# Reading a nanobody's interface with a bacterial guanylate cyclase domain

How can a binder grip a surface where acidic, basic and small polar side chains crowd together? Covering such groups costs them their contact with water, so shape and new polar partners must repay the loss. That is the problem at this largely helical site on a bacterial guanylate cyclase domain-containing protein.

Target sequence: MPLFPESNESDELESKQLLERFSNIDFANESTELKSESKQLLERIKRTNNIDSVKQPRTLYSYMSESPPEGEVREASILFVNLYGVDRLTQHMKTATRVELLNHFFEVMVTAIFENRGTLDKYIGSAIMAVFNSPLPLEDHALMAIKTALAMRDRLPDVNSHWFPDEQQPLTIGIGINTDQVFCGDVGSSKRMEFTAVGHGVNVANHLSQQSPHYGCDILIGQKTYQSCAESIQVRERDSTQLKPEGTRFNVYELIGLLDAT

Starting nanobody: QVQLVESGGGLVQPGGSLRLSCVASGFTVSTGPINWFRQAPGKEREFVAGVSGYSGLTYYADSVKGRFTVSRDDAKNTVYLQMNSLKPEDTGVYYCKRPPYGRLPDLWGQGTQVTVSS

Backbone model:
Amino acid sequence: MPLFPESNESDELESKQLLERFSNIDFANESTELKSESKQLLERIKRTNNIDSVKQPRTLYSYMSESPPEGEVREASILFVNLYGVDRLTQHMKTATRVELLNHFFEVMVTAIFENRGTLDKYIGSAIMAVFNSPLPLEDHALMAIKTALAMRDRLPDVNSHWFPDEQQPLTIGIGINTDQVFCGDVGSSKRMEFTAVGHGVNVANHLSQQSPHYGCDILIGQKTYQSCAESIQVRERDSTQLKPEGTRFNVYELIGLLDAT
Amino acid sequence: QVQLVESGGGLVQPGGSLRLSCVASGFTVSTGPINWFRQAPGKEREFVAGVSGYSGLTYYADSVKGRFTVSRDDAKNTVYLQMNSLKPEDTGVYYCKRPPYGRLPDLWGQGTQVTVSS
């Protein structure tokens, strides 16, 4: 059997398709232990990626979580923040200067995550994914995600004023938060494992972050995130949308601020 | 009423000093950045200096670096612009501004006149 890339191309496509299926699973109403069907899909992903769980060490975050080695379903609050306007505002910058700008933005955003006991899950280009209540438990994870988003919104002007003090259309962000049951565990290939959160609830948070500009706002949150914090936050209900294939509609909420200004 | 009000302008000789104040009402001055701009007659407004809200970092246009200093007094809800070694080209109306962020519009003060002339 050849060991070169052309022989692995169909395995890589199958792996992407299986991972996409797994990341679309709605884990709502699952226990902390995966259902049989979800376990079978995960085992198929491991076989396709040549992962032998007996021989693969756990990631650092997997050890920190104190969860089962195969991962678990857990309620978490997922935050995505997207940055807009970089290409437009930096088209005449040297590459080194553009990197300094992006690092400043990341420093400000990631600091807000850590101040609220969130986990920096990954960078996705100029976007950031954070998870609250995984790998380490965080009792008020929906409210801590809310406070993080508000800090991100309120601190973006520091970045804009430093880099673009004269600009009338500065950098903007779009933030999405969703609270749901998600799979938390090691995902990847035998060559690179990454502890992360996956599932339909993660995809909803990402979708909300991308939709916030279309609603003319900076922060959109899902219904369960709102319900978990309703007595503490001010929101504006926006149009419902269909985020699931079965056509179930979900209310989308614009986050305005905290109700308690003390 | 949300507003910014500048004061402290005047006539000064070249090489002199002047301190401008920008008093914020209806919001806390440290919640976001405050920038100074100036406008000479017949010219467009230009950025002068500013201070960020969260970090307190100050930043300056090249034309004023080393001569001007921005500071903030949270107790008085005020931002200051200390102008030293003034030149005739520093003449203009000086404005403070809370820049736009997110969907919030900018907020300008009414301005204060600075004239550098012998």

Every structure and binding verdict here comes from computation, with no experiment behind it. Numbering is sequential along each chain, rather than by an antibody scheme. Each mutant carries one substitution in the nanobody and is compared with the parent, the best design up to that point.

## The CDR2 and CDR1 loops

Q: What is the predicted binding outcome of Y54R?

A: A large reduction. In the parent, CDR2's Y54 hydrogen-bonds to the target's E115, lies against R155 and bonds through its backbone to D158. The mutant has no reliable docked position. Arginine might seem a good partner for E115, but it removes an aromatic ring and brings positive charge near R155, either of which could be costly.

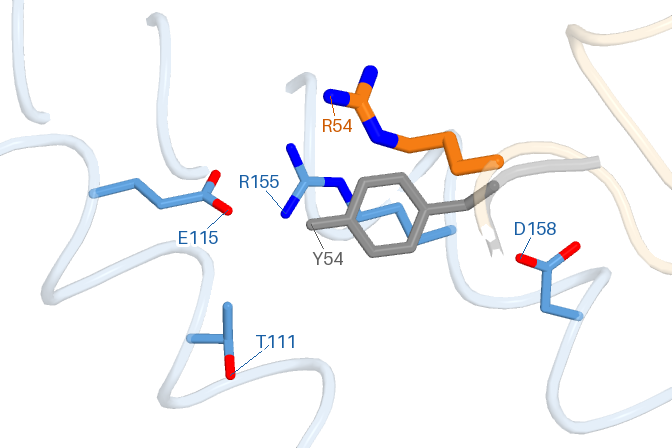
Y54R is overlaid on the parent's pose, with the old side chain gray, the new one orange, and target residues T111, E115, R155 and D158 blue. The close-ups each come from a single predicted structure, whose polar contacts are dashed; the description keeps to bonds found in a majority of the models.

Q: Before I order P33I, is it expected to hurt binding?

A: Yes, severely. P33 in CDR1 rests against the target's helical P157 and S161, and with isoleucine no convincing complex forms. Proline's compact ring and restrained backbone probably matter more here than hydrophobicity alone.

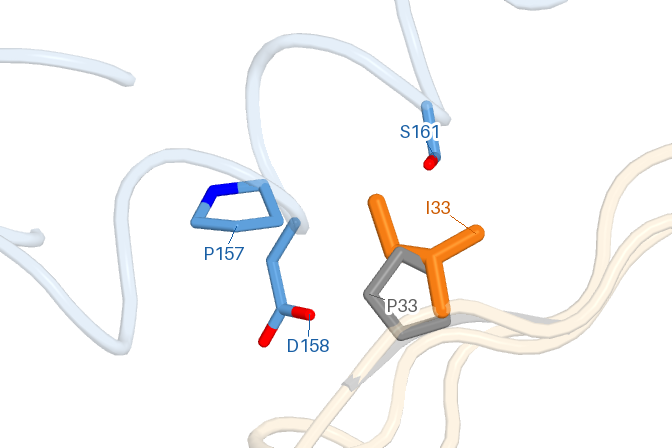
P33I is overlaid on the parent's pose beside target P157, D158 and S161.

## CDR3 and the CDR1 region

Q: I need a binder at least as good as the parent. Is P100K predicted to clear that bar?

A: Yes, and to surpass it. P100 in CDR3 only grazes the target's Q168 and P170, while lysine only grazes P157. These contacts do not explain the gain, although removing proline may free the loop. P100K becomes the parent.

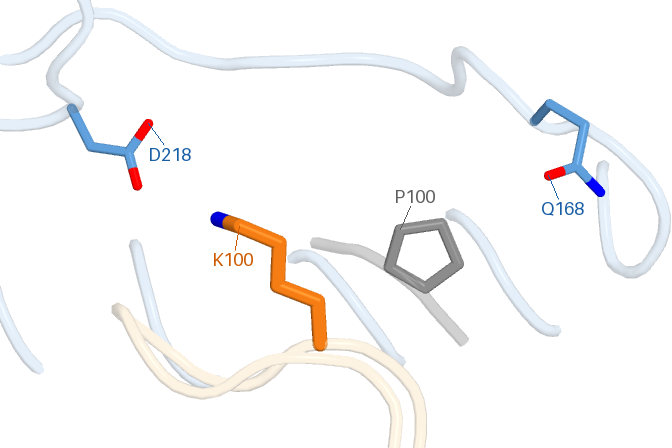
P100K is shown with target Q168 and D218.

Q: Does the N35Q mutant hold the target more tightly in the model?

A: Seemingly not; its grip loosens sharply. N35, at the end of CDR1, hydrogen-bonds to the target's S161. Glutamine offers the same amide one carbon farther out, yet the docking becomes uncertain, suggesting that reach matters.

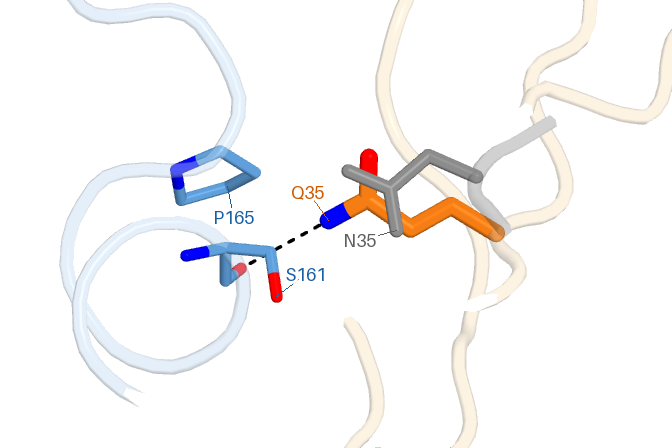
N35Q is shown with target S161 and P165.

Q: What is the predicted outcome of P33S?

A: A large reduction. The parent's P33 nestles against the target's P157, D158 and S161, whereas serine yields no dependable arrangement. A small polar residue fails much as isoleucine does, which points to a need for proline's shape or rigidity.

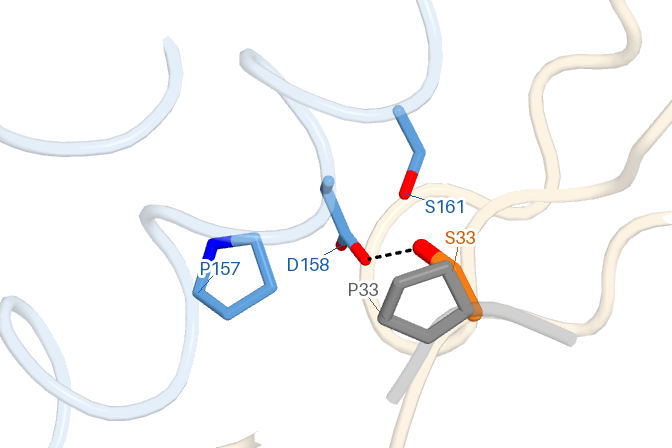
P33S is shown with target P157, D158 and S161.

Q: Before I order G32A, is it expected to hurt binding?

A: No, it is essentially neutral. CDR1's G32 brushes the target's D158, and alanine makes no consistent contact. The position appears peripheral enough to accept a methyl group. The parent keeps glycine.

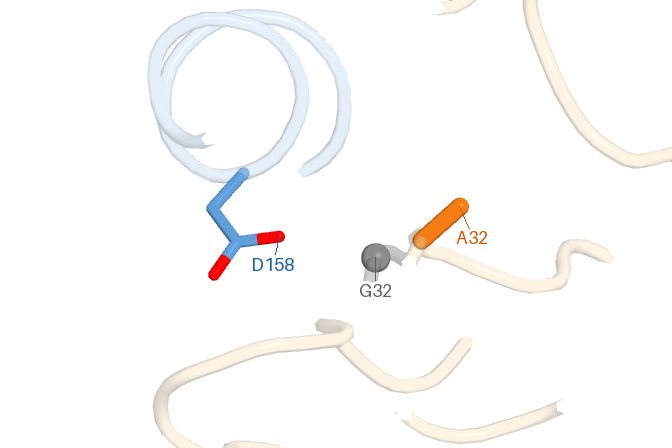
G32A is shown with target D158.

Q: Is N35Y predicted to be at least as good as the parent?

A: No, it falls far short. Tyrosine replaces the small amide that bonds to the target's S161, and the model cannot place the nanobody with confidence. The ring may be too large for a site that also rejects glutamine.

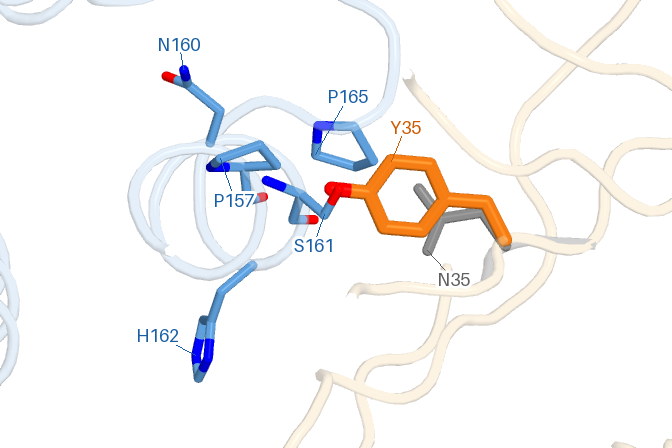
N35Y is overlaid on the parent's pose among target P157, N160, S161, H162 and P165.

Q: Does the G102S mutant hold the target more tightly in the model?

A: Seemingly yes. Glycine and serine at this CDR3 position both just skim the target's R153, and the neighboring binder residue Y101 loses a hydrogen bond to the target's D154. The contacts leave the improvement unexplained, though serine may restrict the loop helpfully. G102S joins P100K in the parent.

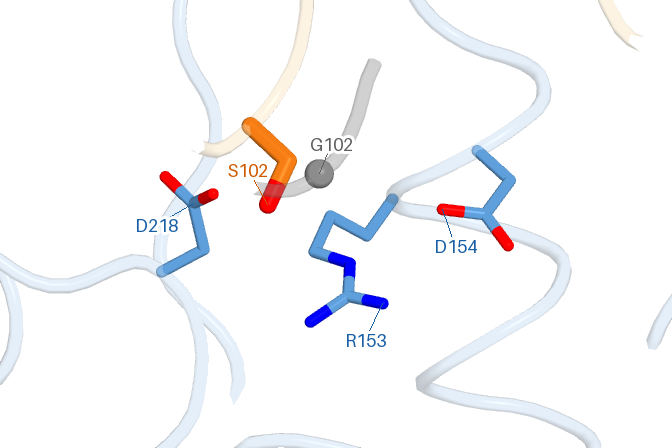
G102S is shown with target R153, D154 and D218.

Q: What is the predicted outcome of P99H?

A: A reduction. Histidine presses against the target's S161, which CDR3's P99 scarcely reaches, and the binder's Y101 regains its bond to D154. However, the binder's P33 loses its contact with D158. The larger side chain may unsettle the nearby fit, so added contact is no guarantee of improvement.

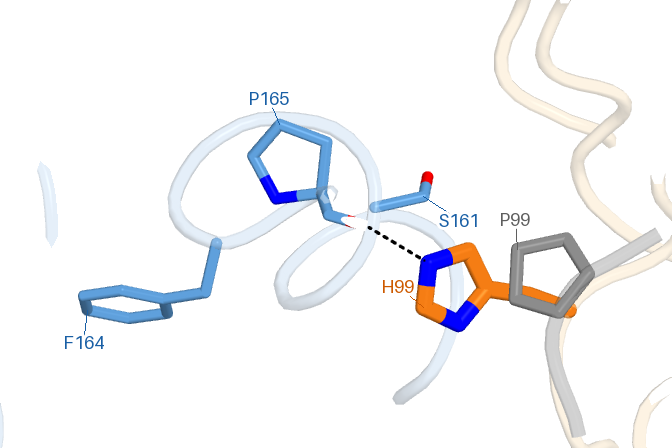
P99H is shown with target S161, F164 and P165.

Q: Before I order N35S, is it expected to hurt binding?

A: Yes, badly. In this parent, N35 has only glancing contact with the target's S161 and P165, yet serine leaves no trustworthy complex. Since both smaller and larger replacements fail, asparagine may supply a precise fit or support the nanobody's own loops.

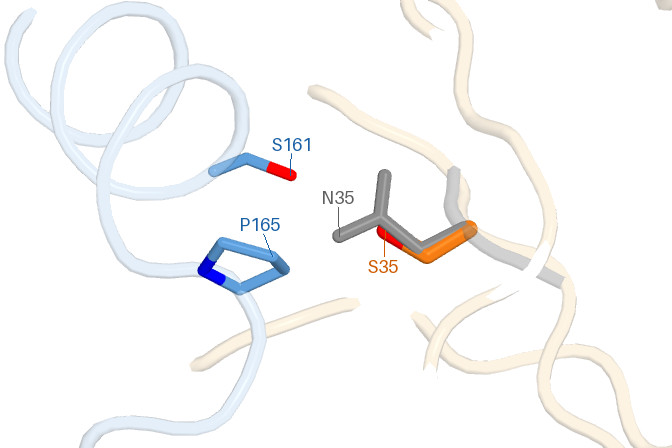
N35S is overlaid on the parent's pose near target S161 and P165.

## CDR2, CDR3 and CDR1 along the target's helices

Q: Is Y54W predicted to be at least as good as the parent?

A: Yes, it matches it. Tryptophan retains tyrosine's contacts with the target's T111 and R155 and the backbone bond to D158. It also reaches V108, but gives up the hydrogen bond to E115. At the target's D158, the binder's S55 gains a backbone bond while P33 loses contact. Together with Y54R, this suggests that an uncharged aromatic ring matters more than the E115 bond. The parent keeps tyrosine.

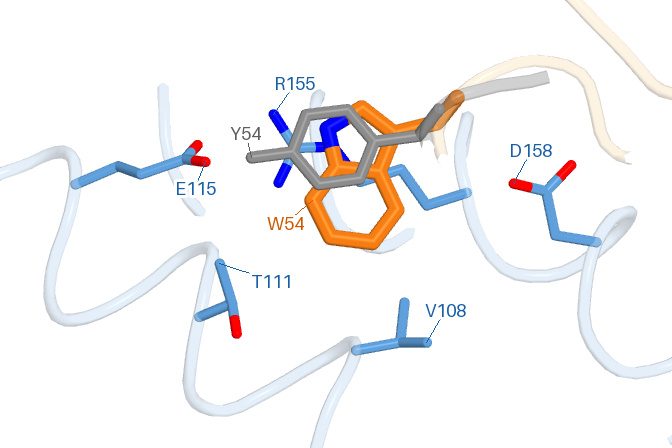
Y54W is shown with target V108, T111, E115, R155 and D158.

Q: Does the S102H mutant hold the target more tightly in the model?

A: Seemingly yes. Histidine settles against the target's R153, which serine hardly touches, plausibly because a flat ring offers more surface to the long arginine side chain. Elsewhere, the binder's N35 bonds to the backbone of the target's S161 and Y101 bonds to D154, while Y54 loses contact with T111. These shifts may also contribute. H102 is carried forward.

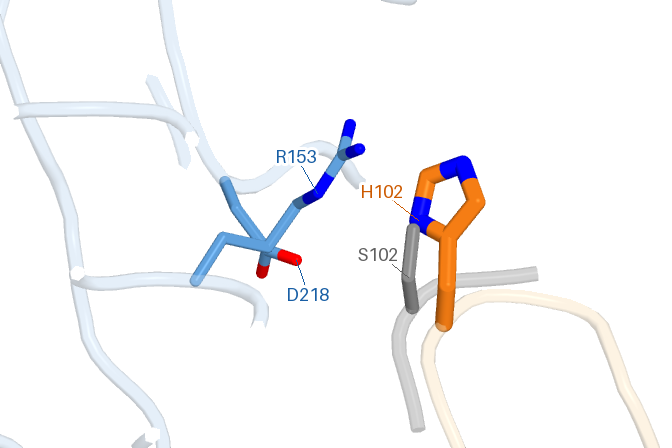
S102H is shown with target R153 and D218.

Q: What is the predicted outcome of P33S in this parent?

A: A large reduction. Proline still sits against the target's P157, D158 and S161, and serine again leaves the docking unresolved. The improved CDR3 apparently cannot compensate for losing this ring.

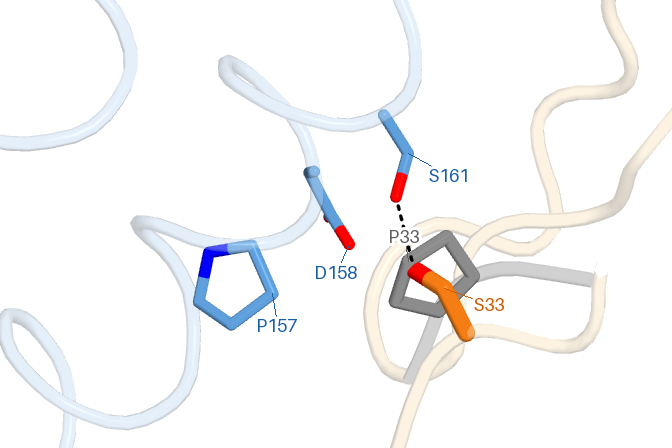
P33S is shown in the H102 background with target P157, D158 and S161.

Q: Before I order Y101S, is it expected to hurt binding?

A: No, it actually helps. CDR3's Y101 lies against the target's D154 and hydrogen-bonds to it, whereas serine merely brushes P157. The binder's R103 now forms a salt bridge with D154, although N35 loses its bond to S161. Removing the ring probably lets arginine reach the carboxylate, exchanging a neutral partner for an oppositely charged one. Y101S enters the parent.

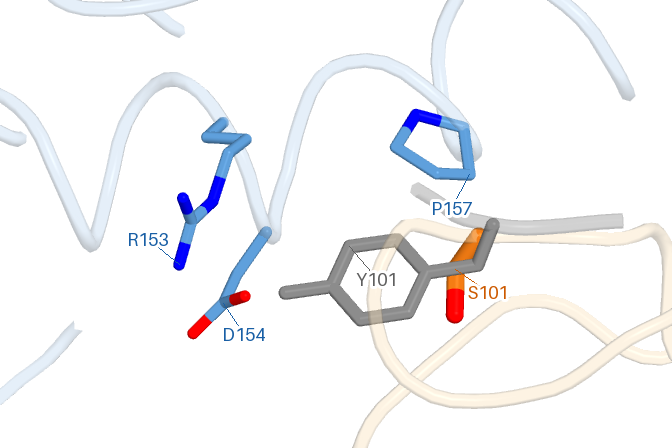
Y101S is shown with target R153, D154 and P157.

## Around the target's H162

Q: Is S52H predicted to be at least as good as the parent?

A: Yes, it is about equal. Histidine preserves this CDR2 position's contact with the target's D158, and both touches and hydrogen-bonds to H162. The binder's K100 also gains a bond to the backbone of the target's Q168. The extra bonds may only repay the cost of taking polar groups out of water. The parent keeps serine.

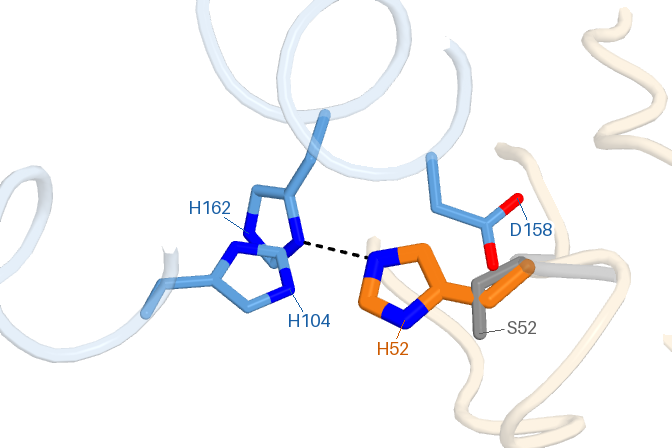
S52H is shown with target H104, D158 and H162.

Q: Does the L57I mutant hold the target more tightly in the model?

A: Seemingly not; its grip stays similar. L57 in CDR2 lightly touches the target's H104 and H162, and isoleucine has no lasting contact. At this apparent rim position, moving the branch point matters little. Leucine stays.

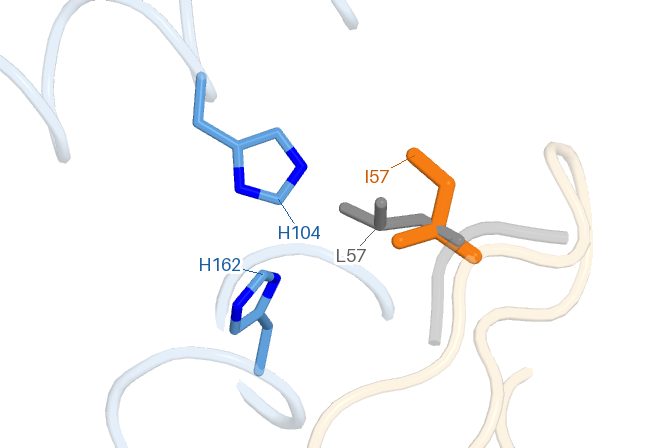
L57I is shown with target H104 and H162.

## What this target wants from a binder

The best design carries P100K, Y101S and G102H, the last reached by way of serine. It is predicted to bind far better than the starting nanobody, with a confidently modelled interface.

Final sequence: QVQLVESGGGLVQPGGSLRLSCVASGFTVSTGPINWFRQAPGKEREFVAGVSGYSGLTYYADSVKGRFTVSRDDAKNTVYLQMNSLKPEDTGVYYCKRPKSHRLPDLWGQGTQVTVSS

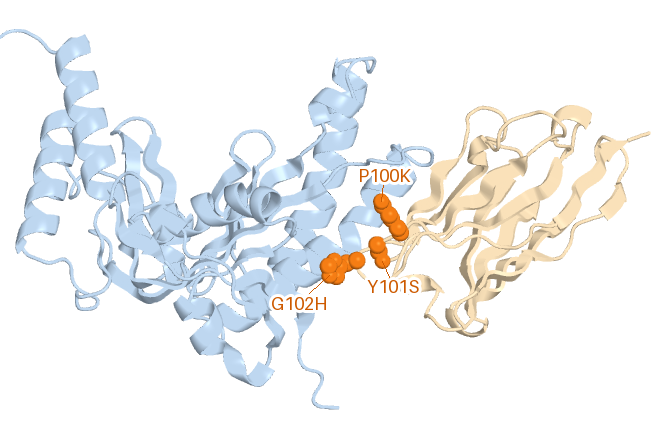
The final complex shows the target in pale blue, the nanobody in pale orange and the side chains that differ from the start as orange spheres.

The predictions favor a close fit along the target's helix from R153 to H162. Keep the binder's P33 against P157, D158 and S161, and keep N35, which bonds to the backbone of S161 in the final model. Binder position 54 suits an aromatic ring, tyrosine or tryptophan, beside the target's R155. The binder's G53 backbone bonds to D158, Y59 meets S161 and H162, and framework residues F37 and F47 cover P165, though the importance of these four binder residues is untested.

In CDR3, the predictions favor lysine at 100, a small serine at 101 that appears to let R103 pair with the target's D154, and histidine at 102 against R153. They weigh against replacing P33 or N35, against arginine at 54 and against histidine at 99. The substitutions tried at binder positions 32, 52 and 57 bring no predicted gain, even where they add hydrogen bonds.